# A nanobody against a death-on-curing family toxin

The target was a type II toxin-antitoxin system death-on-curing family toxin from Microbacteriaceae: MTAFLSVEQVIAFHDEHSDAPLRDRGRLEAAVMRPQAEFGGVFAHPTLWAQAAALLHGIDRAQAFADGNKRTAWTSVVVFLAANGFALRLSQQEMFAFMKDVGSGAAGDVPEIALWLFEHAVPA

The starting binder was a 116-residue nanobody (VHH): QLQLVESGGGLVQAGGSLRLSCTASGSYMIMGWFRQGPGKEREFVAYILGKTGATYYADSVKGRFTISRDNAKNTLYLQMNSLKSEDTAVYYCAAFKGFDPPVVVWGKGTRVTVSS

Structure prediction before any mutation:
Amino acid sequence: MTAFLSVEQVIAFHDEHSDAPLRDRGRLEAAVMRPQAEFGGVFAHPTLWAQAAALLHGIDRAQAFADGNKRTAWTSVVVFLAANGFALRLSQQEMFAFMKDVGSGAAGDVPEIALWLFEHAVPA
Amino acid sequence: QLQLVESGGGLVQAGGSLRLSCTASGSYMIMGWFRQGPGKEREFVAYILGKTGATYYADSVKGRFTISRDNAKNTLYLQMNSLKSEDTAVYYCAAFKGFDPPVVVWGKGTRVTVSS
């Protein structure tokens, strides 16, 4: 059974590294709930990796905080994967390059991000 | 070198209590406990945030386990009360350092056995 993050957990992650205010709670809620979105009783993101990608991409795109959105997105996906039995193995350079590409759109949409996460994941 | 060292595991009767400790070699943004029961996948137990002190628990342990942290000693605690046989597992300390890789550091684990 997949462990999903709550909106309050994600806000707490943001508050660990930024004092900037939350501007749009509704956009944040939508982003945080995206991994568990269902259509007709079936997850819209059927693999752990698609769910992780939706979380990361959603929080980064929502821009719900005045600052710290990218760091919050990253923290959220790392904690989400850890809670579900996986860690990411990558260098500092790889991490910063990937998050820059997520923000710019160069990393693609959910399927491309999911593949990247899968390729860098190891069992915890 | 970043390391986490767990202690406090052992054999305890159902209904009993144990307190686990995890000593860290540094400061971490998020610290937590995970566990792996026999033949099972590693699962989340609880975590605590370093700055805000906010705590989060898996539903299976809520109300029975309490996570706490002594930042001056870089030590994480898990007070486990009302232990059940399904709590039998190797308990792992984990820490998230933030944006400096490696992203998550794991301890080697401490074994908890709950007898009926």

The site lay mainly across two target helices. One presented Gln9, Ala12, Phe13, Glu16 and His17, chiefly to the binder's CDR1 and CDR2 loops. The other offered a largely nonpolar surface, from Trp74 to Ala83, chiefly to CDR3 and the framework. CDR3 also reached target Ser91, Gln92 and Met95.

Residues were numbered sequentially along each chain, without an antibody numbering scheme. All structures and binding effects, however plausible, were computed rather than measured.

## CDR2 and the target's N-terminal helix

The first candidate carried Leu49→Ile, and its predicted grip on the target was greatly loosened. Binder Leu49 had rested against target Ala12, Phe13 and Glu16, whereas the isoleucine version could not be placed reliably on the target. The two side chains are equal in size and similarly hydrophobic, but isoleucine branches closer to the backbone, which suggested that shape mattered here. Leucine stayed.

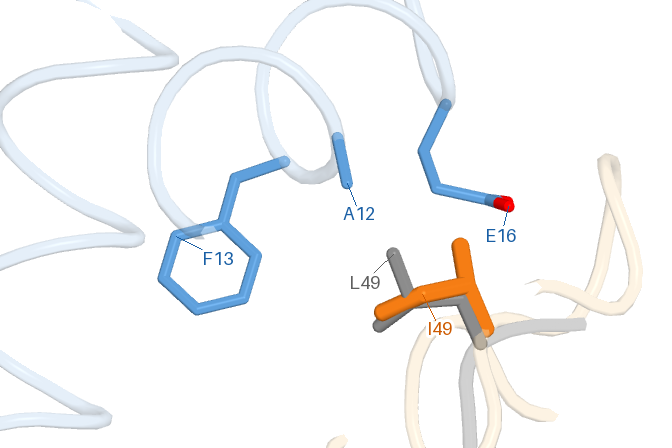
Leu49→Ile beside target Ala12, Phe13 and Glu16, with the old side chain in gray, the new one in orange and target residues in blue. Only one of the repeated predictions is pictured each time, with dashes for its possible hydrogen bonds; some don't hold up in repeat predictions, and the text doesn't count them.

Introducing Gly50→Ile left predicted binding about where it was. Binder Gly50 had only grazed target Glu16, while Ile50 made a backbone hydrogen bond to it, and binder Phe99 gained a backbone hydrogen bond to target Gln92. The position apparently had room for a bulky side chain, but the added bonds brought no clear advantage, and the mutation was not kept.

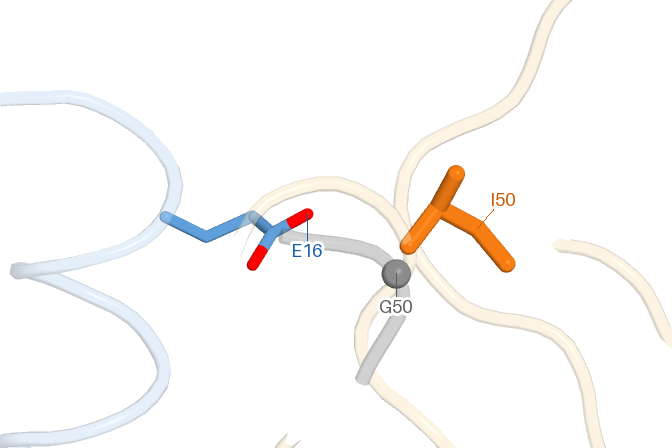
Gly50→Ile with target Glu16.

Following Tyr56→Asn, the binder was expected to hold the target about as tightly as the best design so far. The binder's tyrosine had lain against target Gln9, which the shorter asparagine scarcely reached. That aromatic contact therefore seemed to contribute little. The starting design remained in place.

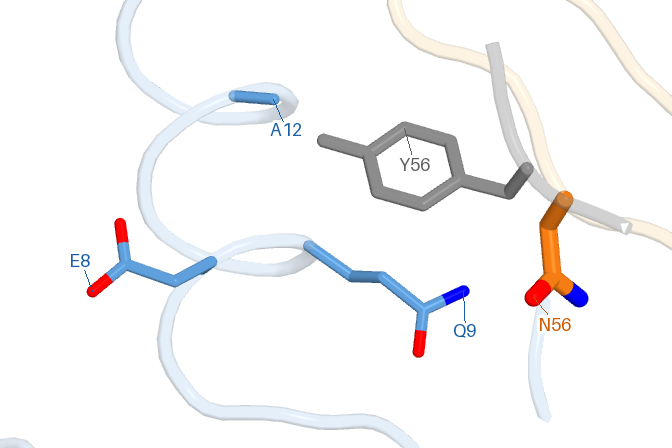
Tyr56→Asn with target Glu8, Gln9 and Ala12.

The candidate with Leu49→Asn fell far short of the best design so far in predicted binding. Leucine's contacts with target Ala12, Phe13 and Glu16 gave way to a complex with no dependable arrangement. Asparagine branches where leucine does, but its polar amide is a poor partner for a methyl group and an aromatic ring. Together with the isoleucine result, this suggested that binder position 49 needed both leucine's shape and its nonpolar character. The mutation was dropped.

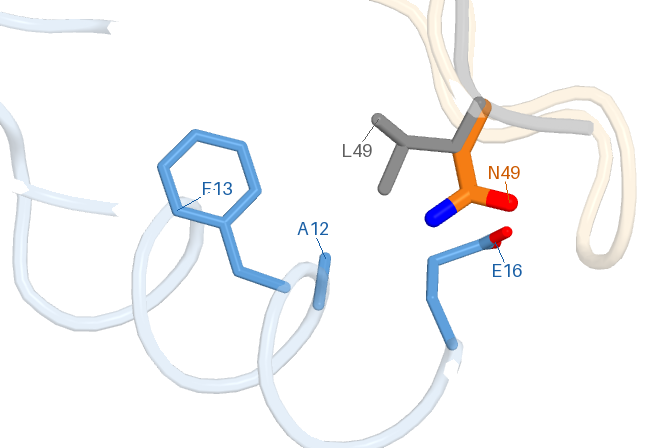
Leu49→Asn, with the variant laid onto the earlier design's pose, beside target Ala12, Phe13 and Glu16.

## Aromatic contacts and the tip of CDR3

The binder was next altered by Phe96→Gly, which loosened its modelled grip. The ring of binder Phe96 had covered target Thr75 and Val78, and glycine kept no lasting contact with the target. Binder Ile30 also came away from target Phe13. Removing the ring probably left nonpolar surface uncovered and may have made the base of CDR3 more flexible. Phenylalanine was retained.

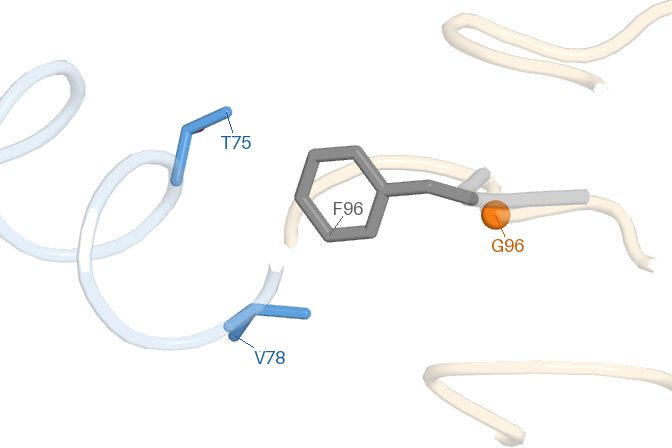
Phe96→Gly with target Thr75 and Val78.

Introducing Tyr47→Leu lowered predicted binding. Binder Tyr47 had spanned both helices, hydrogen bonding to target Gln9 while touching Phe13 and Val79. Leucine preserved only the Phe13 contact. A hydrophobic side chain alone seemed insufficient without tyrosine's reach and hydroxyl group, and the candidate was set aside.

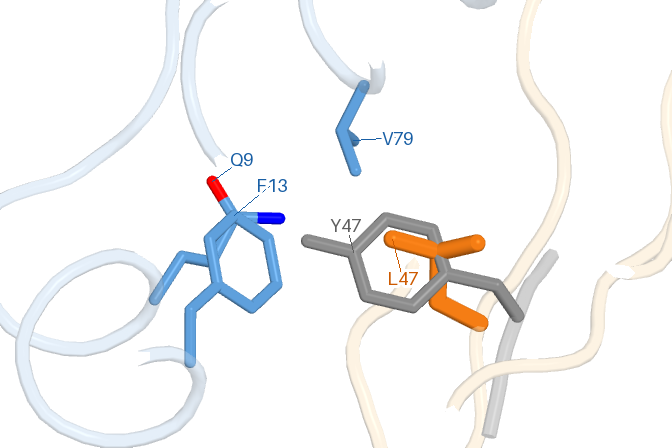
Tyr47→Leu with target Gln9, Phe13 and Val79.

Following Pro101→Ser, the binder was predicted to bind far more tightly. Binder Pro101 had sat against target Ser91 and Gln92, whereas serine only brushed Gln92. The neighbouring binder Pro102 now settled against target Gln92 and Met95, and binder Val103 left target Val78. Since serine itself touched so little, the gain plausibly came from lifting proline's backbone constraint and letting the loop reseat. This candidate became the best design so far.

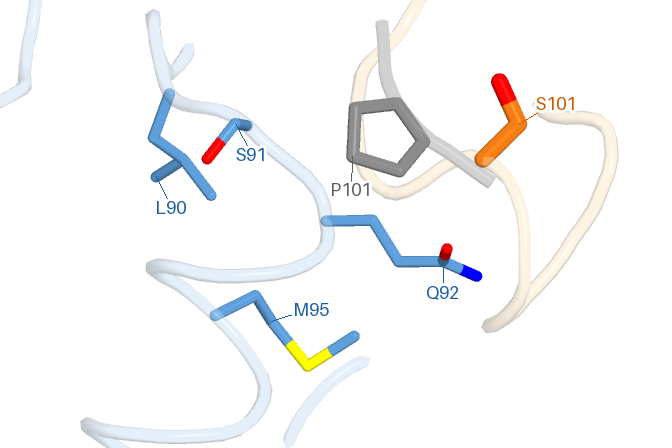
Pro101→Ser with target Leu90, Ser91, Gln92 and Met95.

## CDR1 and CDR2 around target Phe13 and Glu16

The binder with Ile30→Val roughly matched the best design so far in computed binding. Binder Ile30 had touched target Phe13, while valine, one carbon smaller, made no persistent contact. This interaction appeared dispensable, which also suggested that its loss had not been the main cost of Phe96→Gly. Isoleucine stayed.

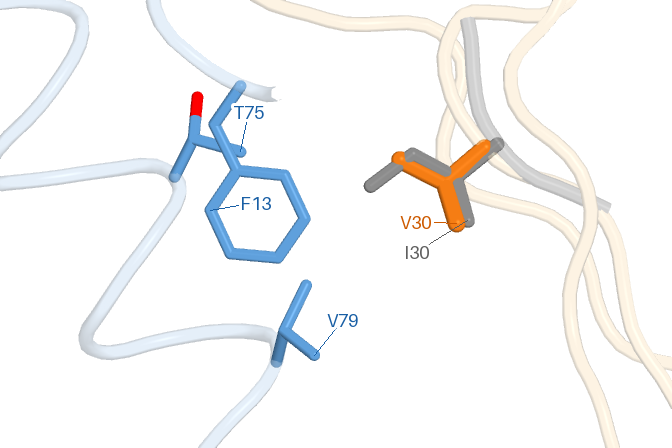
Ile30→Val with target Phe13, Thr75 and Val79.

The binder was altered by Gly50→Ser, and its predicted grip stayed much as it was. In the Ser101 design, binder Gly50 already made a backbone hydrogen bond to target Glu16, and serine simply preserved it. A bond through the backbone requires no particular side chain, which could explain why both serine and isoleucine were tolerated. Glycine was kept.

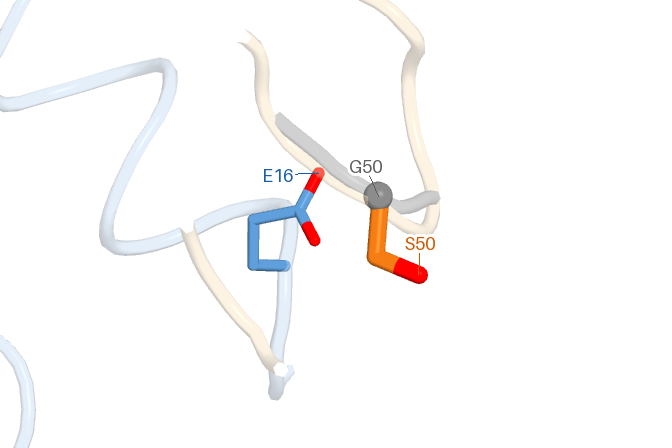
Gly50→Ser with target Glu16.

## CDR3 between target Trp74 and Met95

Introducing Val104→Asp reduced predicted binding. Binder Val104 had lightly touched target Val78, and aspartate skimmed target Val78, Ala82, Phe86, Ala87 and Leu88 without settling against any. Elsewhere, binder Arg42 and Lys51 gained hydrogen bonds to the backbones of target Ala124 and Asp15, respectively. The cost of placing a carboxylate in such nonpolar surroundings probably outweighed those gains, and the mutation was dropped.

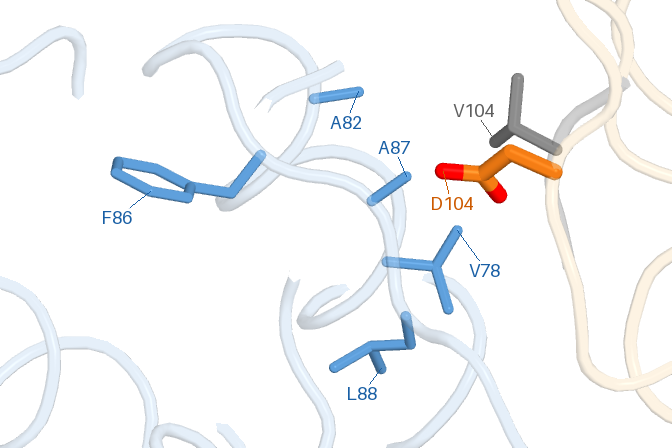
Val104→Asp with target Val78, Ala82, Phe86, Ala87 and Leu88.

Following Ser101→Gln, the binder was expected to bind more tightly. Serine's faint contact with target Gln92 disappeared, and glutamine found no regular partner on the target. Binder Pro102 added a contact with target Ser91, while binder Tyr47 lost its contact with target Val79. The contacts did not clearly explain the gain, although an indirect effect on the seating of Pro102 would fit both mutations at position 101. The Gln101 candidate was carried forward as the best design so far.

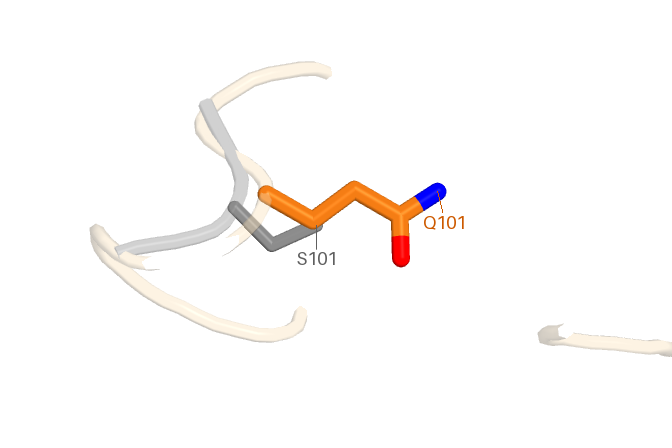
Ser101→Gln, with no target residue close enough to be drawn.

The binder with Gly98→Pro was predicted to underperform the best design so far by a wide margin. Binder Gly98 had made no sustained contact, whereas proline met target Thr75 and Val78 and formed a backbone hydrogen bond to Trp74. Binder Tyr47 also gained packing against target Gln9.

However, binder Phe96 shifted from target Thr75 to Val79 and Ala82, binder Phe34 lost target Ala82, and binder Pro102 lost its own backbone hydrogen bond to target Trp74. Proline seemed to have won its contacts by displacing its neighbours, in a loop that may have depended on glycine's small size and backbone freedom. Glycine stayed.

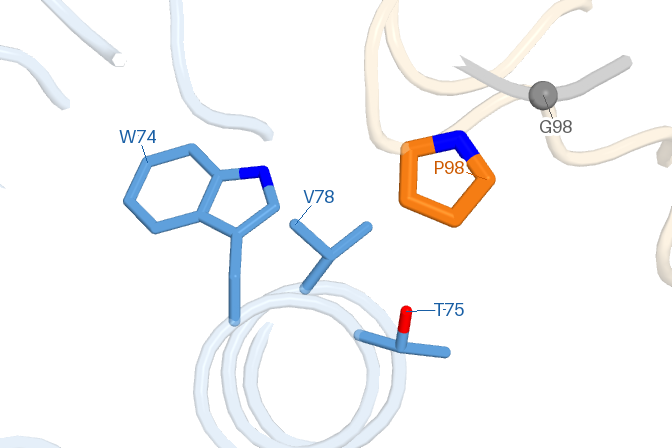
Gly98→Pro, with the old binder laid onto the new pose, beside target Trp74, Thr75 and Val78.

The binder was altered by Val103→Asp, and its computed grip weakened. In the best design so far, binder Val103 nestled against target Leu88 and Leu90. Aspartate exchanged that packing for a hydrogen bond to the Leu90 backbone, and the hydrogen bonds from binder Asp100 to target Gln92 and from binder Pro102 to target Trp74 were lost. The new polar bond apparently could not repay the lost hydrophobic contact and the disturbance to the loop. The candidate was discarded.

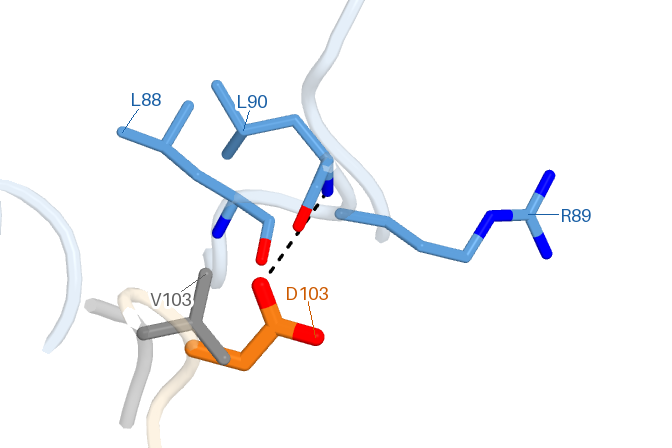
Val103→Asp with target Leu88, Arg89 and Leu90.

Introducing Val103→Leu lowered predicted binding as well. Leucine still lay against target Leu88 and Leu90, but other contacts rearranged. Binder Phe99 lost target His17 and its backbone hydrogen bond to target Gln92, and instead touched the target's own Phe96. Binder Asp100 bonded to Gln92 through its backbone rather than its side chain, and binder Tyr47 regained target Val79. The larger residue may have pushed CDR3 out of position, so this site seemed to require compactness as well as hydrophobicity. Valine was retained.

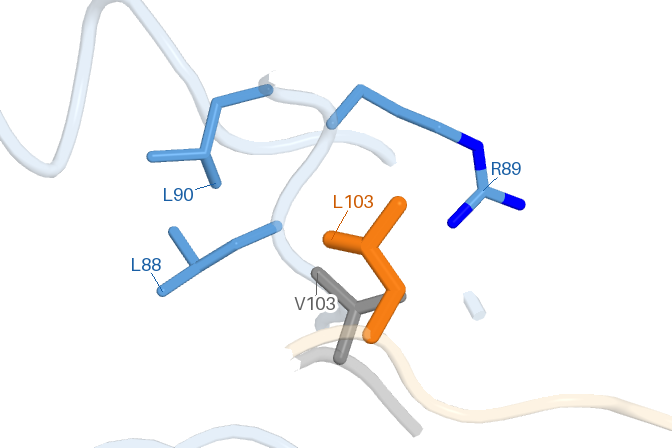
Val103→Leu with target Leu88, Arg89 and Leu90.

Following Val104→Ala, the binder was predicted to bind less tightly. Binder Val104 by now rested against target Val78, a contact that alanine did not maintain. Binder Phe99 lost target His17, binder Pro102 lost target Ser91, and binder Asp100 lost its hydrogen bond to target Gln92, although binder Arg42 gained one to the backbone of target Ala124. A methyl group was probably too small to support this end of the loop, and the mutation was not kept.

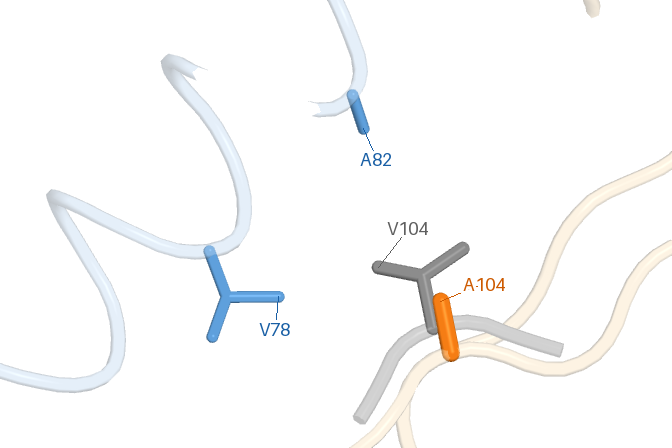
Val104→Ala with target Val78 and Ala82.

The binder with Val104→Leu about equalled the best design so far in predicted binding. Leucine preserved the contact with target Val78, consistent with a need for nonpolar bulk that neither alanine nor aspartate supplied. Binder Met29 came away from target Glu16 and Thr75, and binder Asp100 lost its hydrogen bond to target Gln92, with no evident net cost. Loss of that bond alone was therefore unlikely to explain the Val103 and Val104→Ala results. Valine stayed.

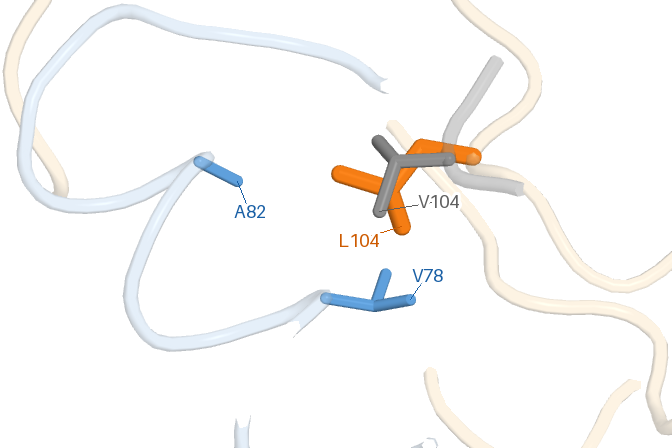
Val104→Leu with target Val78 and Ala82.

## The interface as a whole

The best design overall differed from the start only by Pro101→Gln, reached by way of serine. It was predicted to bind far better than the starting nanobody, and its interface was modelled with confidence.

Its sequence was: QLQLVESGGGLVQAGGSLRLSCTASGSYMIMGWFRQGPGKEREFVAYILGKTGATYYADSVKGRFTISRDNAKNTLYLQMNSLKSEDTAVYYCAAFKGFDQPVVVWGKGTRVTVSS

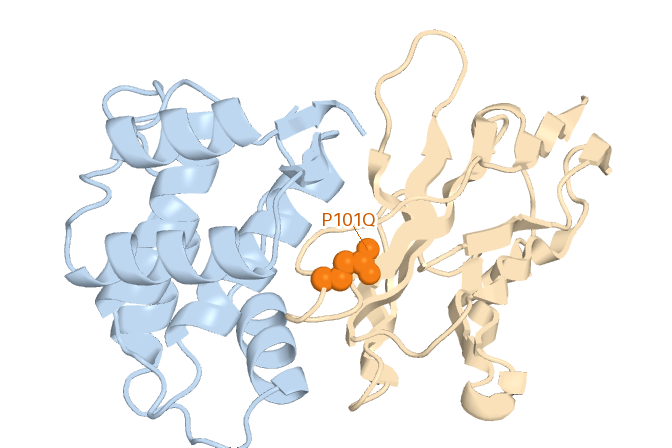
The whole final complex, with the target in pale blue, the binder in pale orange and the side chain changed by Pro101→Gln as orange spheres.

Along the target's N-terminal helix, the predictions favored leucine at binder position 49, against target Ala12, Phe13 and Glu16, and tyrosine at 47, combining a ring on target Phe13 with a hydrogen bond to Gln9. Binder Lys51 formed a salt bridge with target Asp19 and binder Thr52 hydrogen bonded to target Glu16, though neither was varied. Binder positions 30, 50 and 56 tolerated the mutations tried.

In CDR3, the predictions favored phenylalanine's bulk at 96 over target Thr75 and Val78, a compact valine at 103 against target Leu88 and Leu90, and valine or leucine at 104 beside target Val78. Binder Phe99 and Pro102, also never varied, sat against target Trp74 and Met95. Glycine at 98 and glutamine at 101 were preferred despite making no steady contact, probably because they let those neighbours settle.

The predictions disfavored proline at binder positions 98 and 101, isoleucine or asparagine at 49, aspartate at 103 or 104, extra bulk at 103, and smaller side chains at 47, 96 and 104.